# Substitutions in a minibinder against a bacterial isomerase

The starting design is a 69-residue minibinder that lays two helices across a mostly helical patch of its target, bacterial 5-carboxymethyl-2-hydroxymuconate isomerase. All structures and binding outcomes here are computed predictions, not measurements.

Target sequence: MPHFVVDCSAEILQHHSEEAIALQLHRVAAASDLFDIGDIKVRLNPYAKYLVGGKPEPFIHVFASIMQGRTIEQRAALSRAVVEKLVELFPHVPNIAMNVSEFEKATYCNRSMLQPPC

Starting design: GLSDEEEYDLLMSRLDAVQREYGRLIAEAEARGDEEEAERLRAEYHGKEDALTRAALEAEERIKRARRQ

Predicted starting complex, target first:
């Protein structure tokens, strides 16, 4: 169920393909050992128009949403690992960041939770 | 032969190396003003990146399928 949603300036895709970026982030998330590999979801939203500090500067921000139950230390290590990979891939992009938020277990629902064994 | 996990790890290691080496080669060509060589290197890089990414995705799909079963 973890989601890694990458908002970014579209120009960064001139340096690496969208699929390659998604795969590299998937690999980092998988290496954290926090998730079932099959549950990891990664997608990019490249923007043609944007401002950073009032200017069209390149940027990458990862919004991660994961199920509650991981420690602050685990979440911090995850964001650090993802940002480190992105800096390696995009050494000339100054605005790279990630935050990690949590789903509340009690309010989370997916398709399988609606299908009783019958 | 290699397991699917070993193949995936190898492909990702190759992708890392290709990204690093071509990043260096392109930067060097740009620094000397050789834009023709820089464009050639970008085209080579994207071809290699695509091939390695696709192969890695295929290997991982086999890993995921095997773990679900």
């Amino acid at each position: 169920m973890p989601h890694f949603v990458v908002d970014c300036s579209a120009e960064i895709l001139q340096h690496h393909s969208e699929e390659a970026i998604a795969l590299q982030l998937h690999r980092v998330a998988a290496a954290s050992d926090l998730f079932d590999i099959g549950d990891i979801k990664v997608r990019l939203n490249p923007y043609a128009k944007y401002l950073v500090g009032g200017k069209p500067e390149p940027f990458i921000h990862v919004f991660a949403s994961i199920m509650q139950g991981r420690t602050i230390e685990q979440r911090a290590a995850l964001s650090r690992a993802v940002v480190e990979k992105l800096v390696e891939l995009f050494p000339h992009v100054p605005n790279i960041a990630m935050n990690v938020s949590e789903f509340e277990k009690a309010t989370y629902c997916n398709r399988s939770m609606l299908q009783p064994p019958c | 032969g290699l397991s699917d996990e070993e193949e995936y790890d190898l492909l990702m290691s190759r992708l890392d190396a290709v990204q690093r080496e071509y990043g260096r080669l392109i930067a060097e060509a740009e620094a000397r003003g050789d834009e023709e060589e820089a464009e050639r290197l970008r085209a080579e890089y994207h071809g290699k990146e695509d091939a390695l990414t696709r192969a890695a995705l295929e290997a991982e799909e086999r890993i995921k399928r095997a773990r679900r079963q």

On binder helix 1, Met12 rests against target Leu23 and Arg27, while Asp16 and Arg20 form salt bridges. On helix 2, Tyr45, His46 and Glu49 meet the target from Gln14 through the His16–Ser17 loop. Further along, binder Thr53, Leu57 and Glu60 follow the target helix from Glu19 to His26. Each trial is compared with the parent sequence, meaning the best design so far.

## Trial 1

Problem: Does serine in place of binder Thr53 improve binding, or is it a liability?

Solution: It is predicted to be a large liability. Thr53 sits against target Glu19 and Ala20, and the serine variant has no reliable bound pose. Serine keeps the hydroxyl but lacks the methyl group, which suggests that the methyl supplies useful packing.

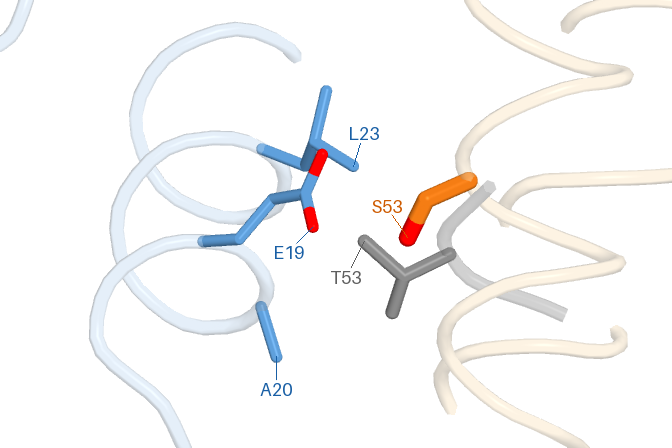
Serine (orange) in place of binder Thr53 (gray), with target Glu19, Ala20 and Leu23 in blue. Here and below, any dashes link polar atoms that lie close in one sampled model; the text goes by what most predictions agree on, which may be fewer bonds.

## Trial 2

Problem: If we introduce phenylalanine in place of binder Lys64, should we expect improvement?

Solution: No, expect a steep decline. Lys64, late in helix 2, only grazes target Gly38, yet the variant cannot be placed with confidence. A rigid aromatic ring may fit poorly so near the target backbone.

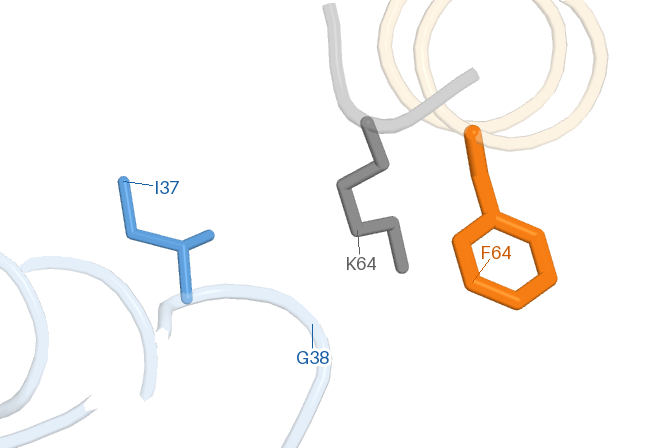
Phenylalanine in place of binder Lys64, with target Ile37 and Gly38.

## Trial 3

Problem: Should leucine in place of binder Ala56 be considered a gain-of-binding substitution?

Solution: No, predicted binding falls sharply. Ala56 on helix 2 lightly touches target Leu23, and with leucine the pose becomes uncertain. There may be room here for only a small side chain.

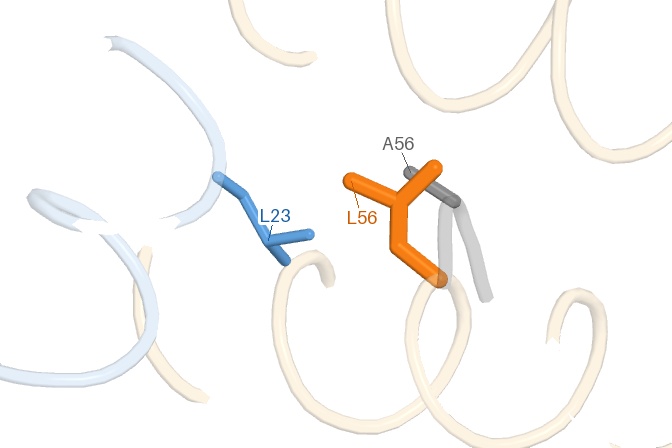
Leucine in place of binder Ala56, with target Leu23.

## Trial 4

Problem: True or false: aspartate in place of binder Glu49, with tryptophan in place of Glu60, strengthens binding.

Solution: False; modeled binding gets much weaker. In the parent sequence, Glu49 hydrogen-bonds to target His16 and Ser17, and Glu60 to target His26. The variant finds no dependable pose. Aspartate may be too short or tryptophan too bulky, but their effects cannot be separated.

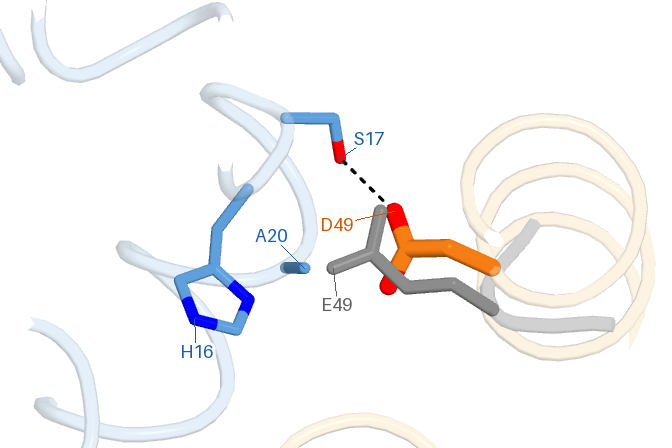
Aspartate in place of binder Glu49, with target His16, Ser17 and Ala20.

## Trial 5

Problem: Which tag fits glutamate in place of binder Ser13 plus leucine in place of Thr53: better, worse or tie?

Solution: Worse, by a wide predicted margin. Ser13 on helix 1 only brushes target Arg27, whereas Thr53 fits against target Glu19 and Ala20. No convincing complex emerges. Crowding by leucine is plausible, though this pair does not isolate it.

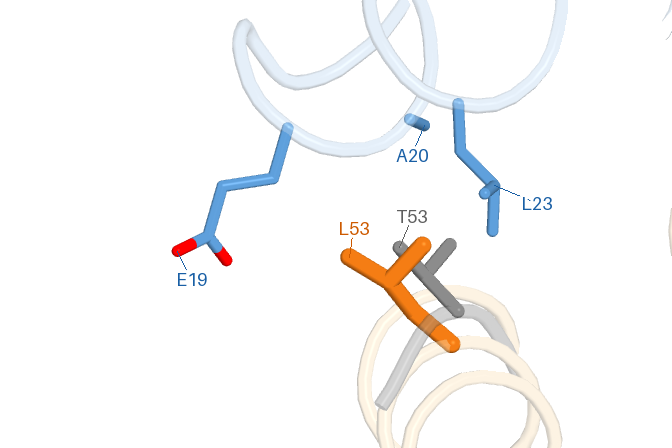
Leucine in place of binder Thr53, with target Glu19, Ala20 and Leu23.

## Trial 6

Problem: Is serine in place of binder Glu60 affinity-enhancing, affinity-reducing or neutral?

Solution: Strongly affinity-reducing, as computed. Glu60 both lies against target His26 and hydrogen-bonds to it. The variant has no trustworthy pose, perhaps because serine is too short to reach that ring.

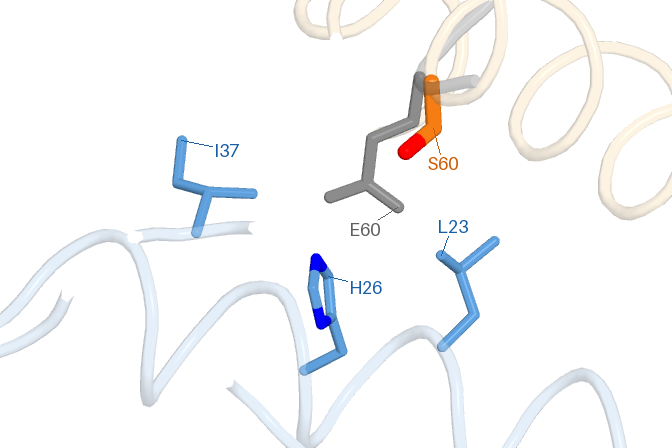
Serine in place of binder Glu60, overlaid on the parent's pose, with target Leu23, His26 and Ile37.

## Trial 7

Problem: Does serine in place of binder Thr53, with glutamate in place of Arg54, improve binding, or is it a liability?

Solution: It is a large predicted liability. Arg54 on helix 2 has no persistent target contact, while Thr53 meets target Glu19 and Ala20. The pose is uncertain, as with serine alone, so glutamate offers no rescue.

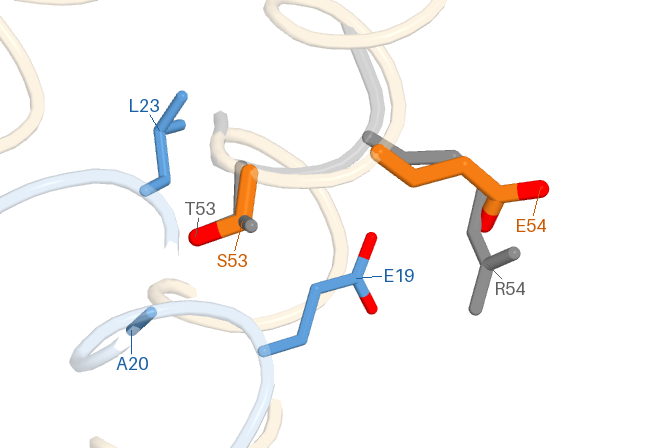
Serine and glutamate in place of binder Thr53 and Arg54, with target Glu19, Ala20 and Leu23.

## Trial 8

Problem: If we introduce leucine in place of binder His46, should we expect improvement?

Solution: No, expect a decline. His46 hydrogen-bonds to the backbone of target Gln14. A leucine side chain cannot make that bond, which may explain why the variant's placement is unresolved.

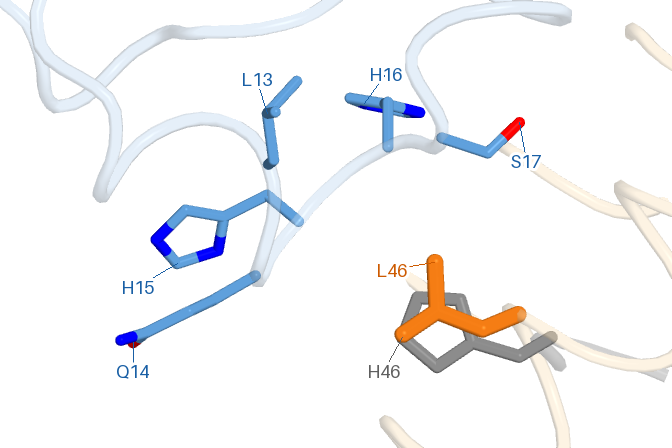
Leucine in place of binder His46, with target Leu13 through Ser17.

## Trial 9

Problem: Should tyrosine in place of binder Arg20 be considered a gain-of-binding substitution?

Solution: No, it loses much of its predicted binding. Arg20 forms a salt bridge with target Glu88. Neutral tyrosine cannot replace that charge pairing, a likely reason that no clear pose appears.

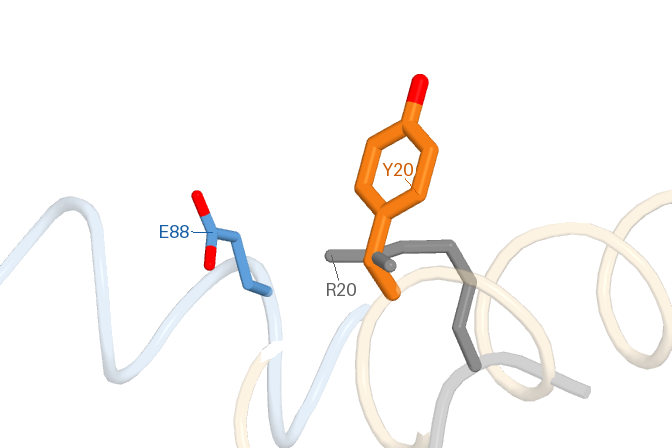
Tyrosine in place of binder Arg20, with target Glu88.

## Trial 10

Problem: True or false: histidine in place of binder Glu49 strengthens binding.

Solution: False; computed binding is far weaker. Glu49 touches target Ala20 and hydrogen-bonds to target His16 and Ser17, including the latter's backbone. The variant does not dock reliably, and histidine probably cannot mimic the flexible carboxylate.

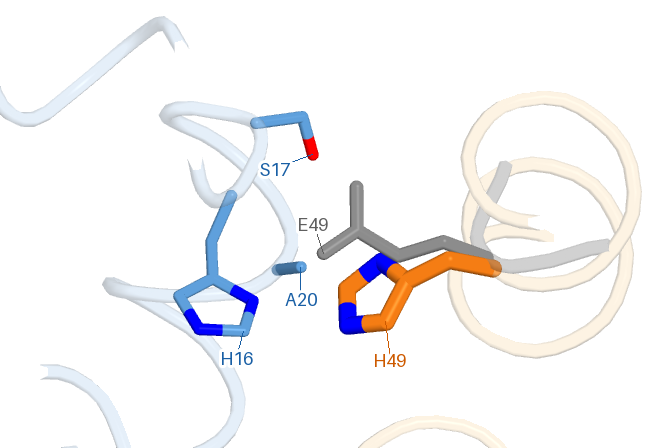
Histidine in place of binder Glu49, overlaid on the parent's pose, with target His16, Ser17 and Ala20.

## Trial 11

Problem: Which tag fits histidine in place of binder Asp50: better, worse or tie?

Solution: Better, by a wide predicted margin. Neither residue at this helix 2 position holds a steady target contact. Elsewhere, binder Arg54 gains a salt bridge with target Glu19, while binder Gln19 and Glu49 lose contact with target His16. The benefit seems indirect: removing a negative charge may free Arg54 or ease repulsion from target Glu19. His50 joins the parent sequence.

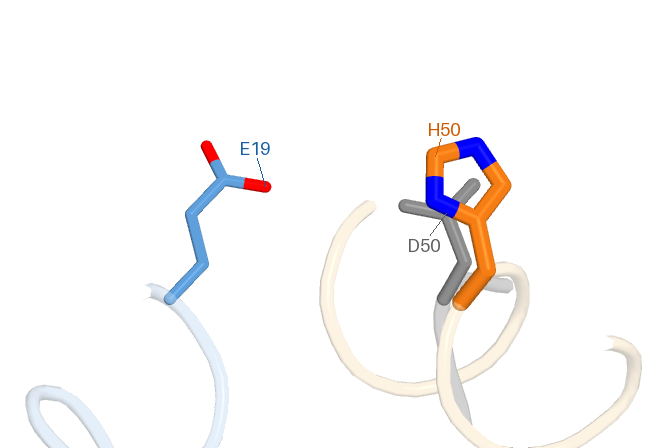
Histidine in place of binder Asp50, with target Glu19.

## Trial 12

Problem: Is aspartate in place of binder Met12 affinity-enhancing, affinity-reducing or neutral?

Solution: It is predicted to be strongly affinity-reducing. Met12 covers target Leu23 and Arg27, and its backbone hydrogen-bonds to that arginine. The variant lacks a credible pose. A short, charged side chain probably sacrifices nonpolar packing, even with a positive partner nearby.

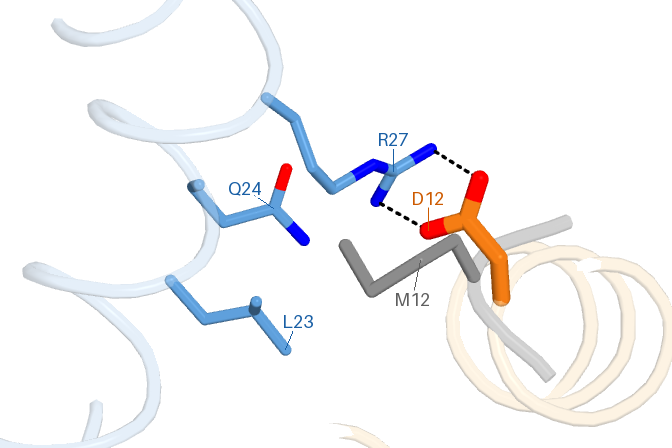
Aspartate in place of binder Met12, with target Leu23, Gln24 and Arg27.

## Trial 13

Problem: Does isoleucine in place of binder Lys64 improve binding, or is it a liability?

Solution: It improves predicted binding. Lys64 has no lasting target contact in this parent sequence, whereas isoleucine grazes target Gly38. Target Arg27 also gains packing from binder Tyr8 and a salt bridge with binder Asp9. Compact isoleucine may fit where phenylalanine does not, though so light a touch hardly explains the gain. Ile64 is carried forward.

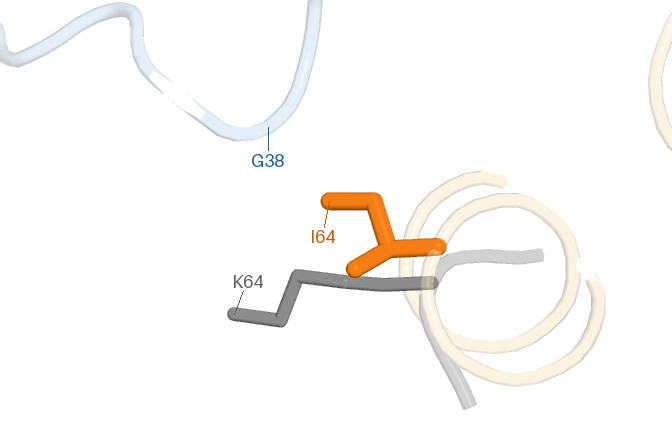
Isoleucine in place of binder Lys64, with target Gly38.

## Trial 14

Problem: If we introduce only leucine in place of binder Thr53, should we expect improvement?

Solution: No, expect a large decline. Thr53 now nestles among target Glu19, Ala20 and Leu23, and leucine leaves the pose in doubt. Since smaller serine also fares badly, the site seems to require a close match in size and shape.

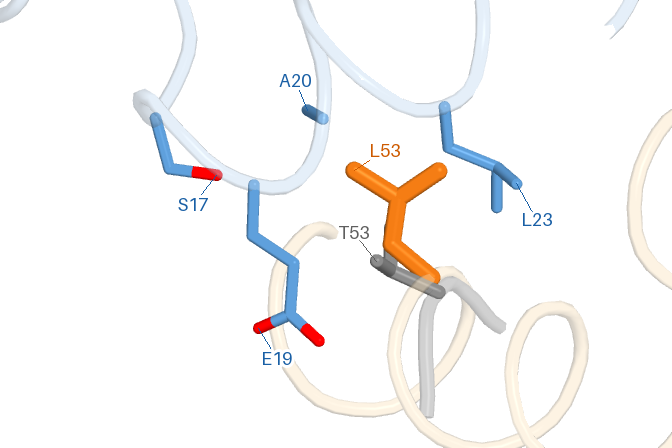
Leucine in place of binder Thr53, with target Ser17, Glu19, Ala20 and Leu23.

## Trial 15

Problem: Should tyrosine in place of binder Asp16 be considered a gain-of-binding substitution?

Solution: No, modeled binding drops steeply. Asp16 hydrogen-bonds to target Gln24 and forms salt bridges with target Arg27 and Lys85. The variant has no settled placement, presumably because a bulky neutral ring suits this positive patch poorly.

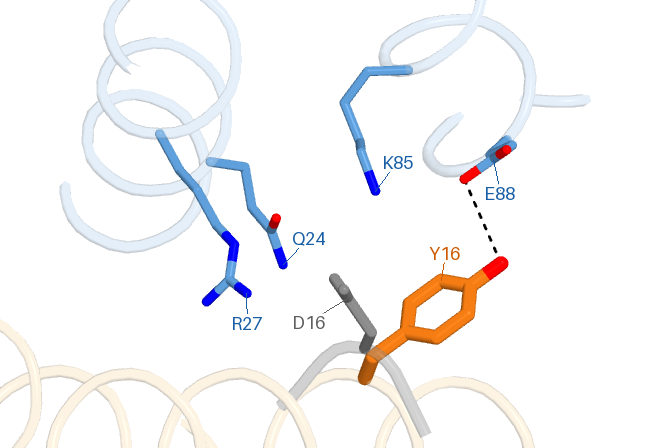
Tyrosine in place of binder Asp16, with target Gln24, Arg27, Lys85 and Glu88.

## Trial 16

Problem: True or false: valine in place of binder Leu15 strengthens binding.

Solution: False; predicted binding gets weaker. Leu15 on helix 1 leans on target Gln24, which the shorter valine scarcely reaches. Binder Tyr8 and Asp9 also lose their contacts with target Arg27, suggesting a looser seating of the helix.

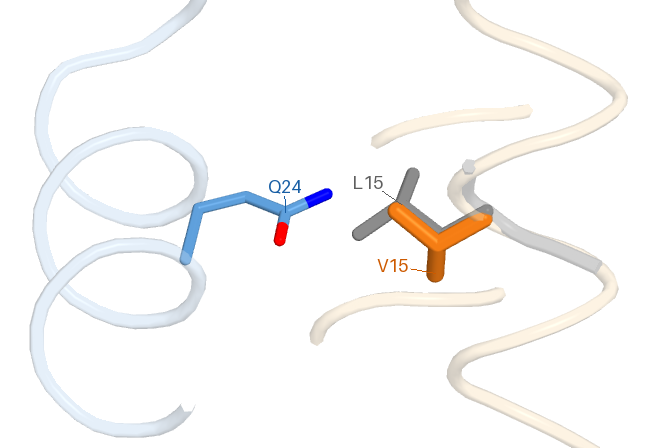
Valine in place of binder Leu15, with target Gln24.

## Trial 17

Problem: Which tag fits phenylalanine in place of binder Tyr45 plus leucine in place of Glu60: better, worse or tie?

Solution: Better, with a large predicted gain. Phe45 stays against target His16 without tyrosine's hydrogen bond. Leu60 likewise keeps the packing against target His26 without a hydrogen bond, and also reaches target Ile37.

Binder Glu49 regains target His16 while giving up packing and a hydrogen bond at target Ser17. Binder Arg54 adds packing against target Glu19, and binder Tyr8 leaves target Arg27. Broader nonpolar contact may explain the gain, but neither substitution can be credited alone. Both are kept.

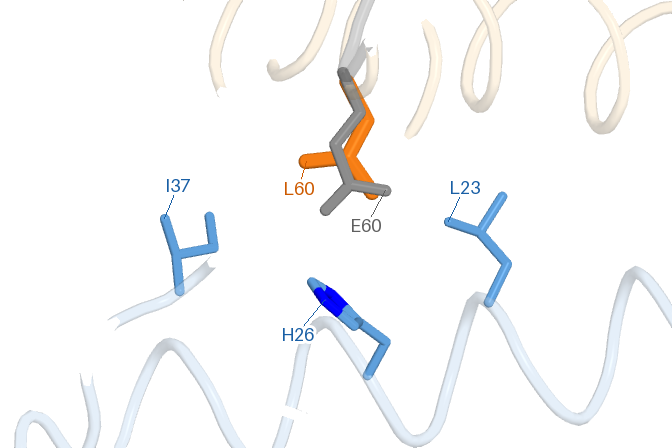
Leucine in place of binder Glu60, with target Leu23, His26 and Ile37.

## What the target wants from a binder

The best design comes from trial 17. It carries Phe45, His50, Leu60 and Ile64, has a confidently modeled interface, and is predicted to bind far better than the start.

Final design: GLSDEEEYDLLMSRLDAVQREYGRLIAEAEARGDEEEAERLRAEFHGKEHALTRAALEALERIIRARRQ

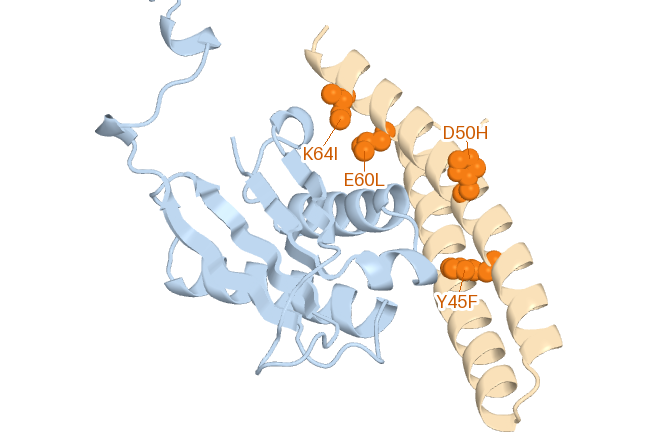
The final complex, with the target pale blue, the binder pale orange and side chains that differ from the start as orange spheres.

On binder helix 1, the predictions favor a long nonpolar side chain at 12 against target Leu23 and Arg27, and leucine over valine at 15. They also favor matched charges: an acid at 16 near target Gln24 and Lys85, and a base at 20 facing target Glu88.

On helix 2, they favor hydrogen bonding from His46 and Glu49 to the target's Gln14–Ser17 stretch, and a snug threonine at 53. Histidine is preferred to aspartate at 50, possibly because it helps Arg54 pair with target Glu19. Nonpolar Phe45 and Leu60, tested only together, suit target His16 and His26 respectively, and Ile64 suits target Gly38.

The predictions argue against extra bulk at binder positions 53 and 56, phenylalanine at 64, and shorter side chains such as aspartate at 12 or serine at 53 or 60. They also disfavor giving up the charges at 16, 20 and 49 or the hydrogen bond at 46.